# A minibinder interface with a DUF559 domain

The target was a DUF559 domain-containing protein from Bacteroidota.

Target sequence: MEVDKDNMFLGANALIFRRAEELRNRMTQAEKELWEVLKNKKLGGNKFRRQHPILKFILDFYCHEAKLGIELDGNIHEIPGQEIYDKERTEVLNEFGITIIRFQNDDILNDIERVKLDILKELEK

Starting binder sequence: RKPTAESLGLDDDEDVEQAVGRMEQNPELTAKEVVRFFAGDPDGESVDNFSDDEVREAVRERYEEIERRR

Backbone model:
Amino acid sequence: MEVDKDNMFLGANALIFRRAEELRNRMTQAEKELWEVLKNKKLGGNKFRRQHPILKFILDFYCHEAKLGIELDGNIHEIPGQEIYDKERTEVLNEFGITIIRFQNDDILNDIERVKLDILKELEK
Amino acid sequence: RKPTAESLGLDDDEDVEQAVGRMEQNPELTAKEVVRFFAGDPDGESVDNFSDDEVREAVRERYEEIERRR
Repeated sequence: MEVDKDNMFLGANALIFRRAEELRNRMTQAEKELWEVLKNKKLGGNKFRRQHPILKFILDFYCHEAKLGIELDGNIHEIPGQEIYDKERTEVLNEFGITIIRFQNDDILNDIERVKLDILKELEK
Repeated sequence: RKPTAESLGLDDDEDVEQAVGRMEQNPELTAKEVVRFFAGDPDGESVDNFSDDEVREAVRERYEEIERRR
């Protein structure tokens, strides 16, 4: 019940919030460039949030309107864990109706226009 | 120069209601910590321009307005 009332964070605790703030202060170049595309509703009028605390996780970017999380692969300082942790995280988030899409850092740095189109395609579903 | 819930990025009544609920649920978090992530402030600059008391008051004022309309 309480989780449903706070459905944007799904009960993320204060520790997760504080860790997310640390990540906001340490964004990679790829994260910064994608954020410039997403911030202020610039991509299709959708409100994205960065370093979004949710459950016991932190999503690189999140659009609550679309229930869409975005993660940049190769971002090893986000959470120590491996490909197995990423798969289990995606499955948990999917159970709450949240879709996760992932891009390589190089996709952001070298092919941002395709990244924008892929995100827009997910937002329009 | 006082902030409003809207200037802090709480775009609608639901954002305000959920921010208040989170502040009540987690009193160990400051209002700025909650609003920064709940409102989706892209860089936190709007909350960073204000004290925690100013942010708390702005959210509370809007919440009271919402409650009056019910």

All structures and binding outcomes described here were computed by a model, and none was measured in the laboratory.

## The binder's second helix and its flanking loops

The first design, E33R with F37S, was predicted to weaken binding. In the binder's second helix, Glu33 had formed a salt bridge with target Arg18, while Phe37 had rested against a patch that included target Phe9, Phe17, Arg24 and Pro53. The variant could not be placed reliably, so its contacts were unknown, and the starting sequence remained the working design.

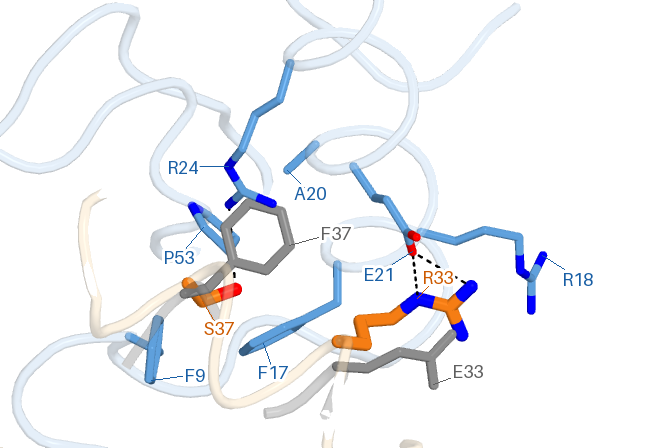
F37S and E33R near target Phe9, Phe17, Arg18 and Arg24, with old side chains in gray, new ones in orange and target residues in blue. The close-ups each come from a single predicted structure, whose polar contacts are dashed; only those that persist from model to model count as bonds in the text.

R36D was tried next; binding held about steady, per the model. Binder Arg36, on the same helix, had been paired with target Glu21. The aspartate's position was uncertain, but tolerance of a charge reversal suggested that this salt bridge contributed little. The mutation was not kept.

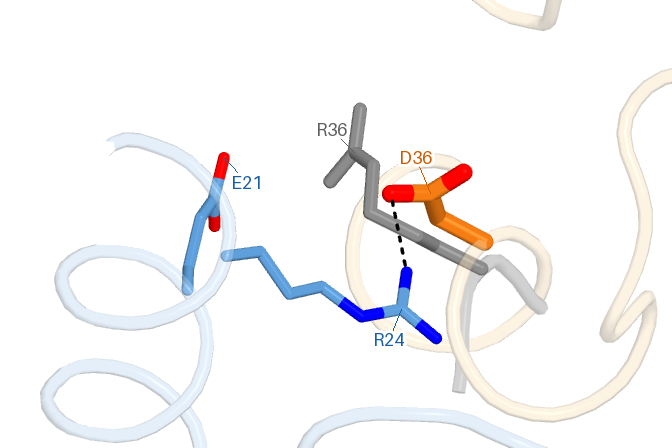
R36D beside target Glu21 and Arg24.

The expected effect on affinity of L29F, F38Y and G40E was negligible. Binder Leu29 had lain against target Ala14 and Phe17, binder Phe38 against target Met8 and Phe9, and binder Gly40 near target Lys47. No dependable arrangement emerged for the larger replacements, and none was retained.

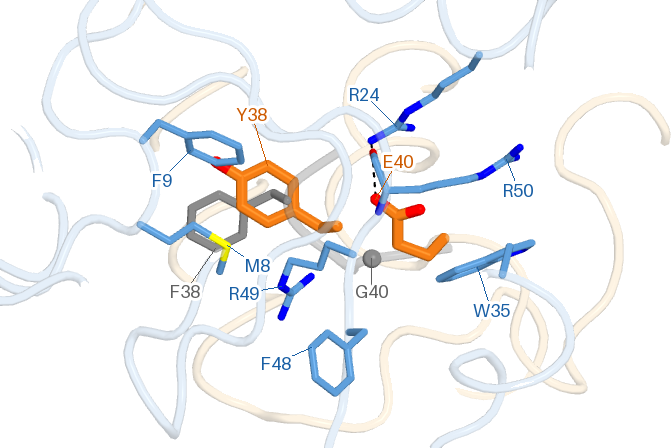
F38Y and G40E near target Met8, Phe9, Trp35 and Arg49.

R22H, F37K and D43W together weakened predicted binding. Binder Arg22 had hydrogen-bonded to the backbone of target Ala12, and binder Asp43 had grazed target Lys39. A lysine replacing Phe37 might have been repelled by target Arg24, but with three mutations and an uncertain complex, the cause stayed open.

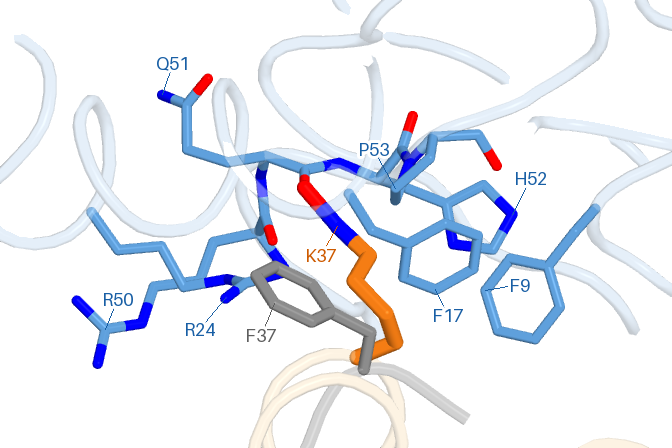
F37K among target Phe9, Phe17, Arg24 and His52.

E33R was then tried alone; modelled binding dropped. The binder's glutamate had been attracted to target Arg18 while lying close to the like-charged target Glu21. Although the new geometry was unresolved, setting one arginine against another probably cost more than any attraction to Glu21 could repay.

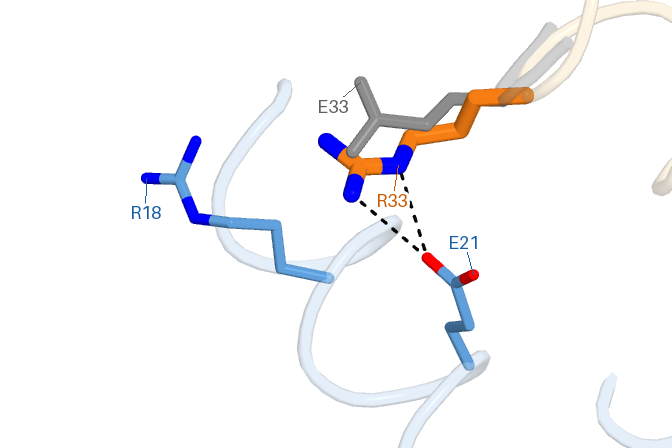
E33R beside target Arg18 and Glu21.

The predicted effect of two loop mutations, E28I and D43Y, was detrimental. Binder Glu28 had touched target Ala14 and bonded through its backbone to target Arg18, whereas binder Asp43 was peripheral. Both mutations removed negative charge near basic target residues, a possible cost that the poorly defined complex could not confirm.

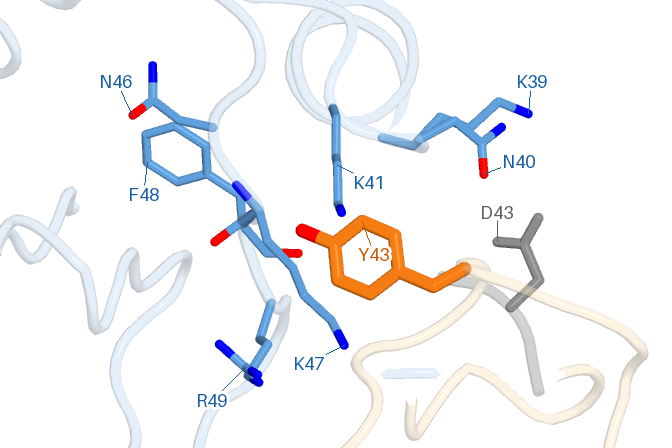
D43Y, overlaid on the earlier design's pose, near target Lys39, Asn40 and Lys47.

## The surface around target Phe9

R22A was predicted to improve binding. In the binder's first helix, Arg22 had reached target Phe17 and the backbone of target Ala12; alanine instead sat against target Phe9. Binder Asn26 took over the bond to Ala12, and binder Phe37 lost contact with Phe9. A small nonpolar side chain apparently suited this aromatic surface better than a long charged one. R22A entered the working design.

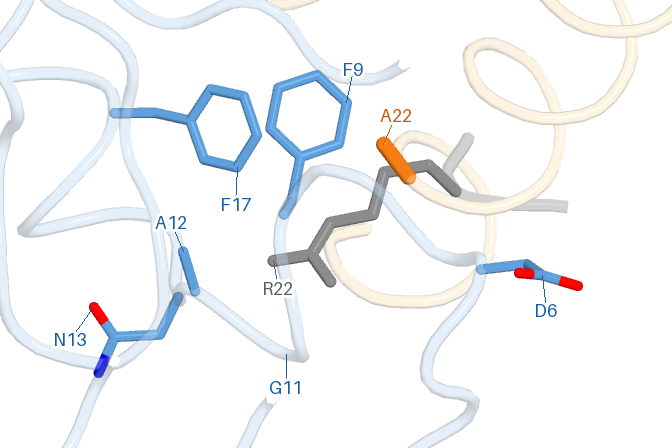
R22A near target Phe9, Ala12 and Phe17.

Q25N, F37D and G40L were tried on that background; binding rose sharply, per the model. Where binder Phe37 had offered only packing, Asp37 formed salt bridges with target Arg24 and Arg49, hydrogen-bonded to target His52 and touched target Phe9. Binder Leu40 kept the glycine's backbone bond to target Asn40 and added packing there and on target Lys47, while position 25 remained marginal. A carboxylate between two arginines offered a plausible explanation, though this design alone could not assign the credit. All three mutations were carried forward.

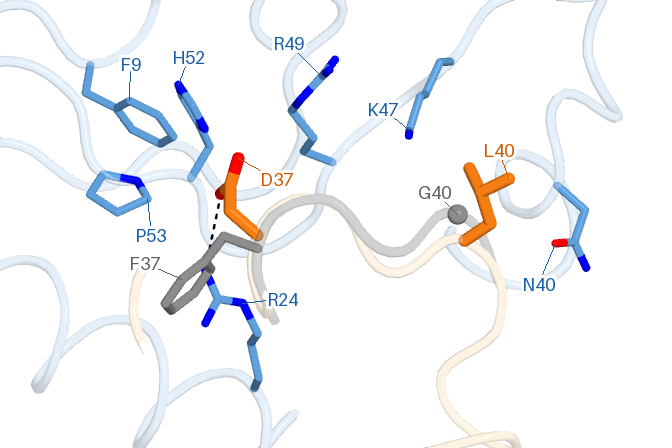
F37D and G40L with target Arg24, Asn40, Lys47, Arg49 and His52.

The expected effect of E24M with D37L was strongly detrimental. Binder Met24 gave up the glutamate's contact with target Val3. Binder Leu37 lay against target Phe17, Ala20, Arg24 and Pro53, much as phenylalanine once had, but could form no salt bridges. The binder also shifted, losing links to target Lys41 and Lys47, and the new nonpolar contacts seemed poor compensation.

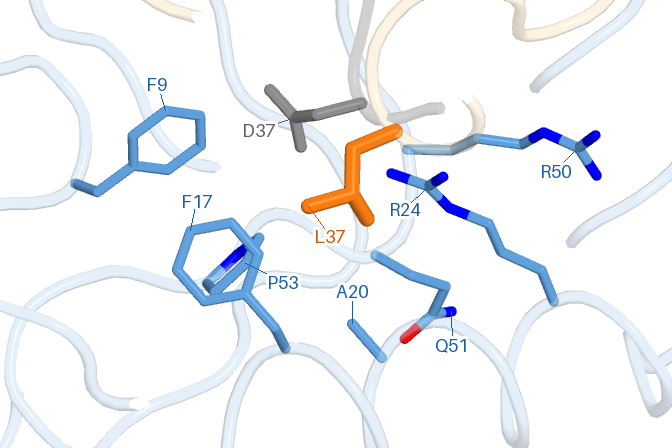
D37L among target Phe17, Ala20, Arg24 and Pro53.

N26H, D37W and L40E greatly weakened predicted binding. Binder His26 engaged target Ala12, Asn13 and Phe17, and binder Trp37 spread across a broad surface including target Met8, Phe9 and Pro53. As the binder moved, position 40 left target Asn40 and Lys47 for Trp35 and Arg50. The wider coverage came without the aspartate's salt bridges, suggesting that charge pairing mattered more than bulk here.

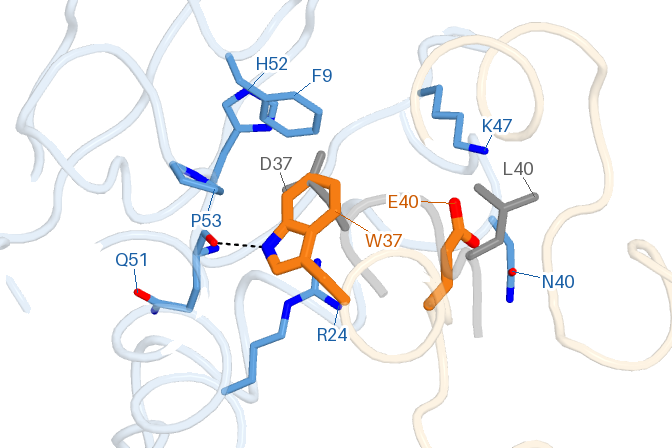
D37W and L40E near target Phe9, Arg24, Lys47 and His52.

## The target's basic patch and its margins

L10Q and E14L were tried together; computed binding fell steeply. Binder position 10, in a loop, made no lasting target contact in either form. In the first helix, Leu14 met target Met8, where the glutamate had only brushed target His64. Binder Asp37 lost its packing against target Arg49 and His52. These contacts did not readily explain so large a loss; Leu10 may have supported the binder's own fold.

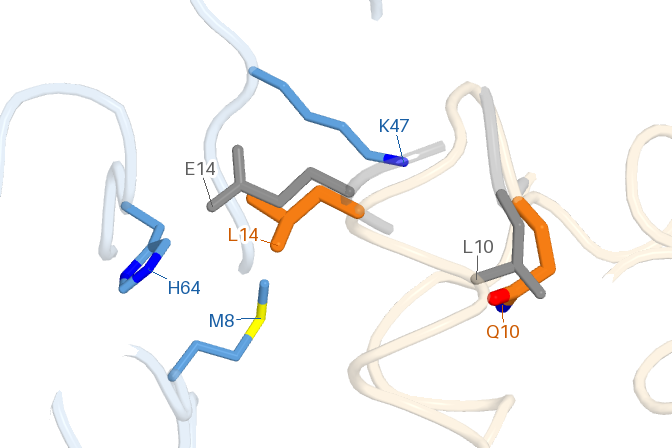
E14L and L10Q with target Met8, Lys47 and His64.

The predicted effect of E28M, D37N and D41T was severely detrimental. Binder position 28 stayed peripheral, and Thr41 lost the salt bridge that Asp41 had made with target Lys39. Binder Asn37, similar in shape to aspartate but neutral, hydrogen-bonded to target Arg24 without replacing the ionic pairs. Lost negative charge was a likely cause, though it could not be traced to one position.

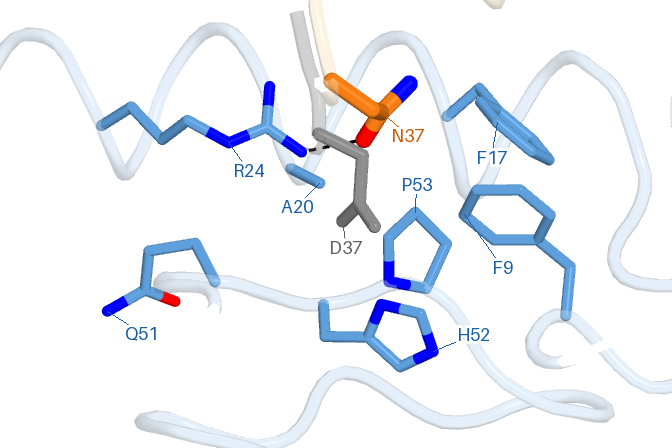
D37N near target Phe9, Phe17, Arg24 and Pro53.

N25Q, D37Q and P42G were predicted to weaken binding. Binder Gln25 skimmed the target's N-terminal segment, and Gly42 surrendered the proline's contacts with target Trp35 and Arg50. Binder Gln37 hydrogen-bonded to target Arg24 and the backbone of target Arg50 and Gln51. Neutral bonds again appeared insufficient, although the missing proline could also have contributed.

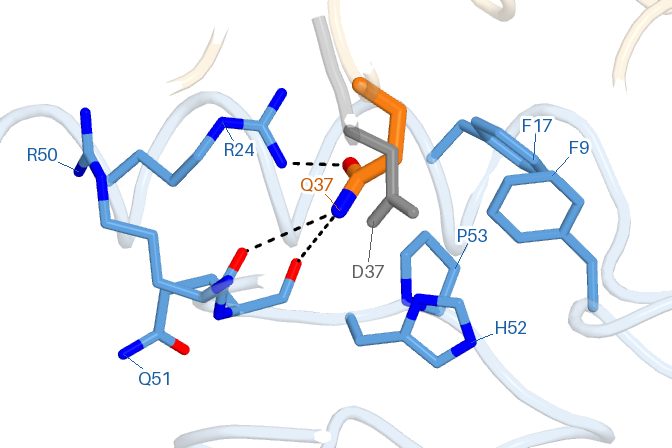
D37Q with target Arg24, Arg50, Gln51 and Pro53.

D11N was tried with F38I; binding dropped, per the model. In the binder's first loop, Asp11 had paired with target Lys41 and Lys47, whereas asparagine found no stable partner. Binder Phe38 had covered target Met8, Phe9 and Arg49, but the smaller isoleucine lay only against Phe9, with a backbone bond to Arg49. Binder Asp37 also lost its salt bridge to that arginine. Either mutation could have been responsible.

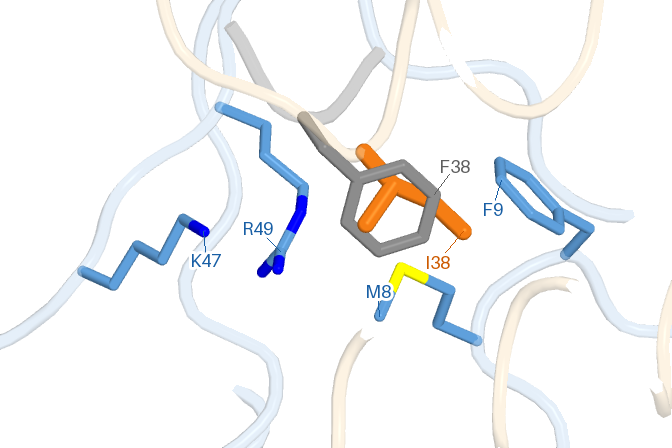
F38I beside target Met8, Phe9, Lys47 and Arg49.

The expected effect of N25Q with L40G was beneficial. Binder Gln25, longer than asparagine, reached a hydrogen bond with the backbone of target Glu2. Binder Gly40 gave up the leucine's packing, while binder Asp11 settled against target Lys47 and binder Val34 against target Phe9. Both mutations restored starting residues, and both were kept. The working design now differed from the R22A design only by F37D, which tied the large predicted gain over that design to the aspartate.

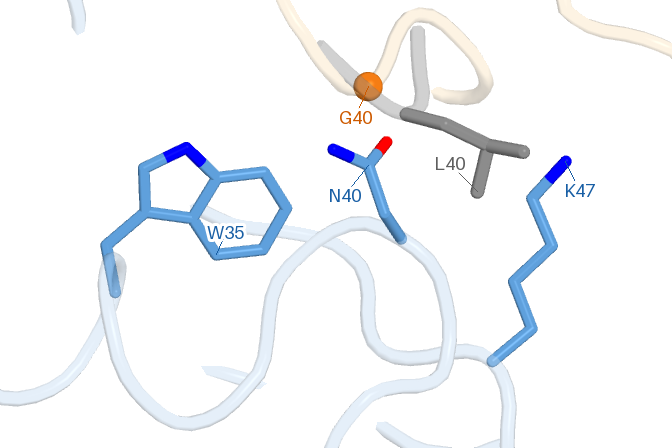
L40G near target Trp35, Asn40 and Lys47.

## The contact faces of the two binder helices

Q18L with E28S greatly weakened predicted binding. Binder Gln18, in the first helix, had hydrogen-bonded to the backbone of target Asp6 and Met8. Leucine touched target Met8 and His64 but had no amide with which to satisfy that backbone. Since binder position 28 made only glancing contacts before and after, Q18L was the likelier cause.

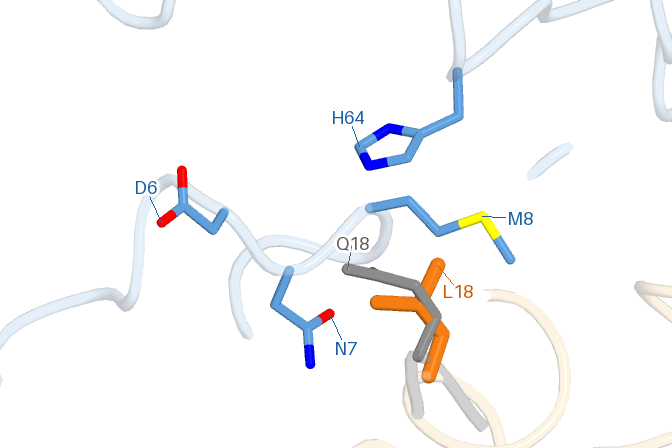
Q18L with target Asp6, Asn7, Met8 and His64.

A22S and F38Y were tried together; modelled binding dropped sharply. Each added a hydroxyl to a binder side chain that had rested on target Phe9, and the resulting complex could not be predicted with confidence. Burying polar groups may have been costly. However, F38Y had appeared earlier in a design with unchanged predicted binding, so the loss could not be assigned to tyrosine alone.

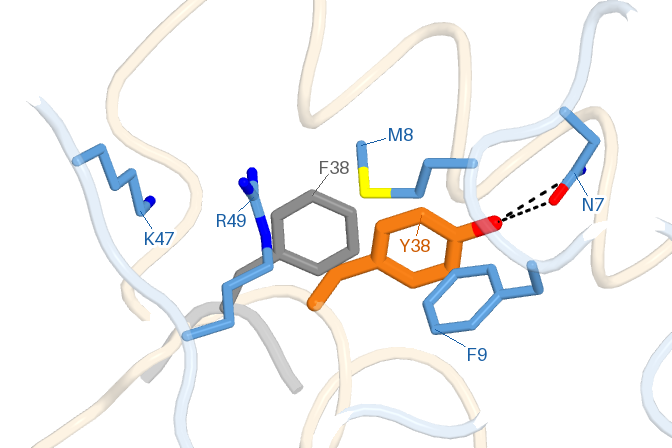
F38Y near target Met8, Phe9, Lys47 and Arg49.

The computed effect of D15P with E33D was detrimental. Binder Asp15 had formed salt bridges with target Lys47 and Arg49; proline scarcely reached the latter and may also have disturbed the first helix. Binder Asp33 preserved the glutamate's salt bridge with target Arg18 and added contact with target Phe17, which pointed to position 15 as the more probable source of the loss.

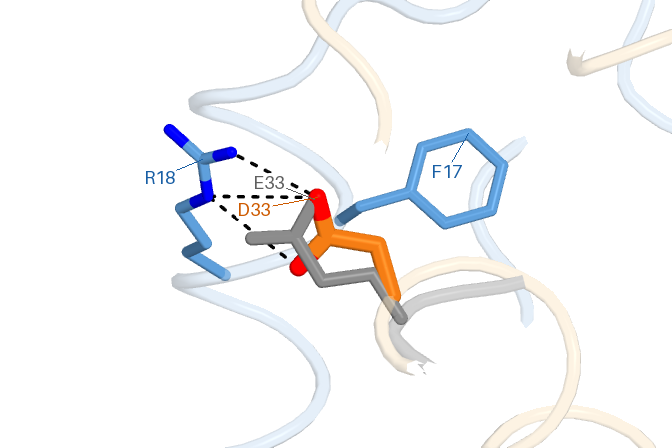
E33D beside target Phe17 and Arg18.

D37T alone was predicted to weaken binding greatly. The binder's threonine touched target Phe9 and Pro53 but lacked the salt bridges to target Arg24 and Arg49 and the hydrogen bond to target His52. New bonds from binder Asn26 to the target backbone did not compensate. This single mutation supported the inference that the site called for a carboxylate, and Asp37 was retained.

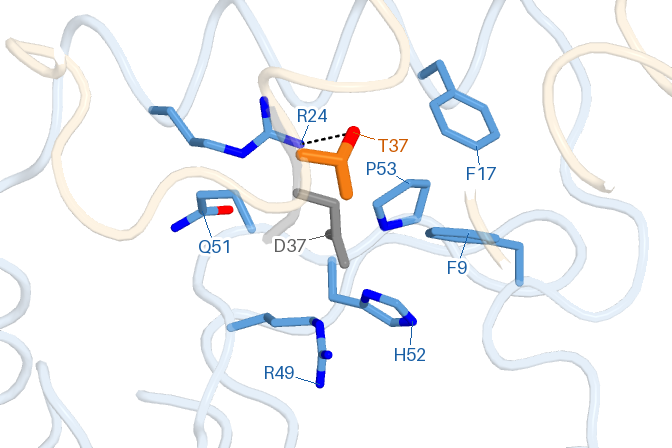
D37T among target Phe9, Arg24, Arg49, His52 and Pro53.

## The interface as a whole

The best design overall was the one reached with N25Q and L40G. It differed from the start only by R22A and F37D, and was predicted to bind far better.

Final sequence: RKPTAESLGLDDDEDVEQAVGAMEQNPELTAKEVVRDFAGDPDGESVDNFSDDEVREAVRERYEEIERRR

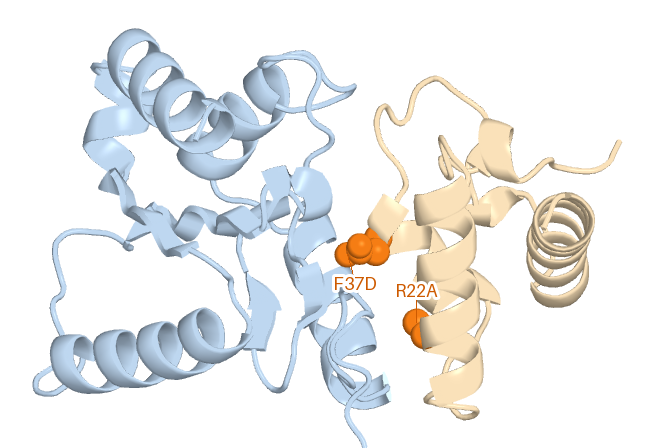
The whole final complex, with the target in pale blue, the binder in pale orange and side chains that differ from the start as orange spheres.

Above all, the predictions favored aspartate at binder position 37, between target Arg24 and Arg49 and bonded to target His52. Phenylalanine and threonine were each much poorer there, and every design that replaced the aspartate lost predicted affinity. Other acidic binder residues extended the pattern: Asp11 and Asp15 faced target Lys41, Lys47 and Arg49, and Glu33 paired with target Arg18.

Around target Phe9, the predictions favored a small alanine at binder position 22, accompanied by the nonpolar Val34 and aromatic Phe38. Along the target's N-terminal backbone, they favored the hydrogen-bonding amides of binder Gln18 and Gln25. Support for positions 11, 15, 18, 25 and 38 was less direct, since these were changed only in combination, and Val34 was never varied.

By these predictions, a binder should avoid arginine at positions 22 and 33, added hydroxyls at 22 and 38 together, and any trade of the carboxylate at 37 for hydrophobic bulk or neutral hydrogen bonds.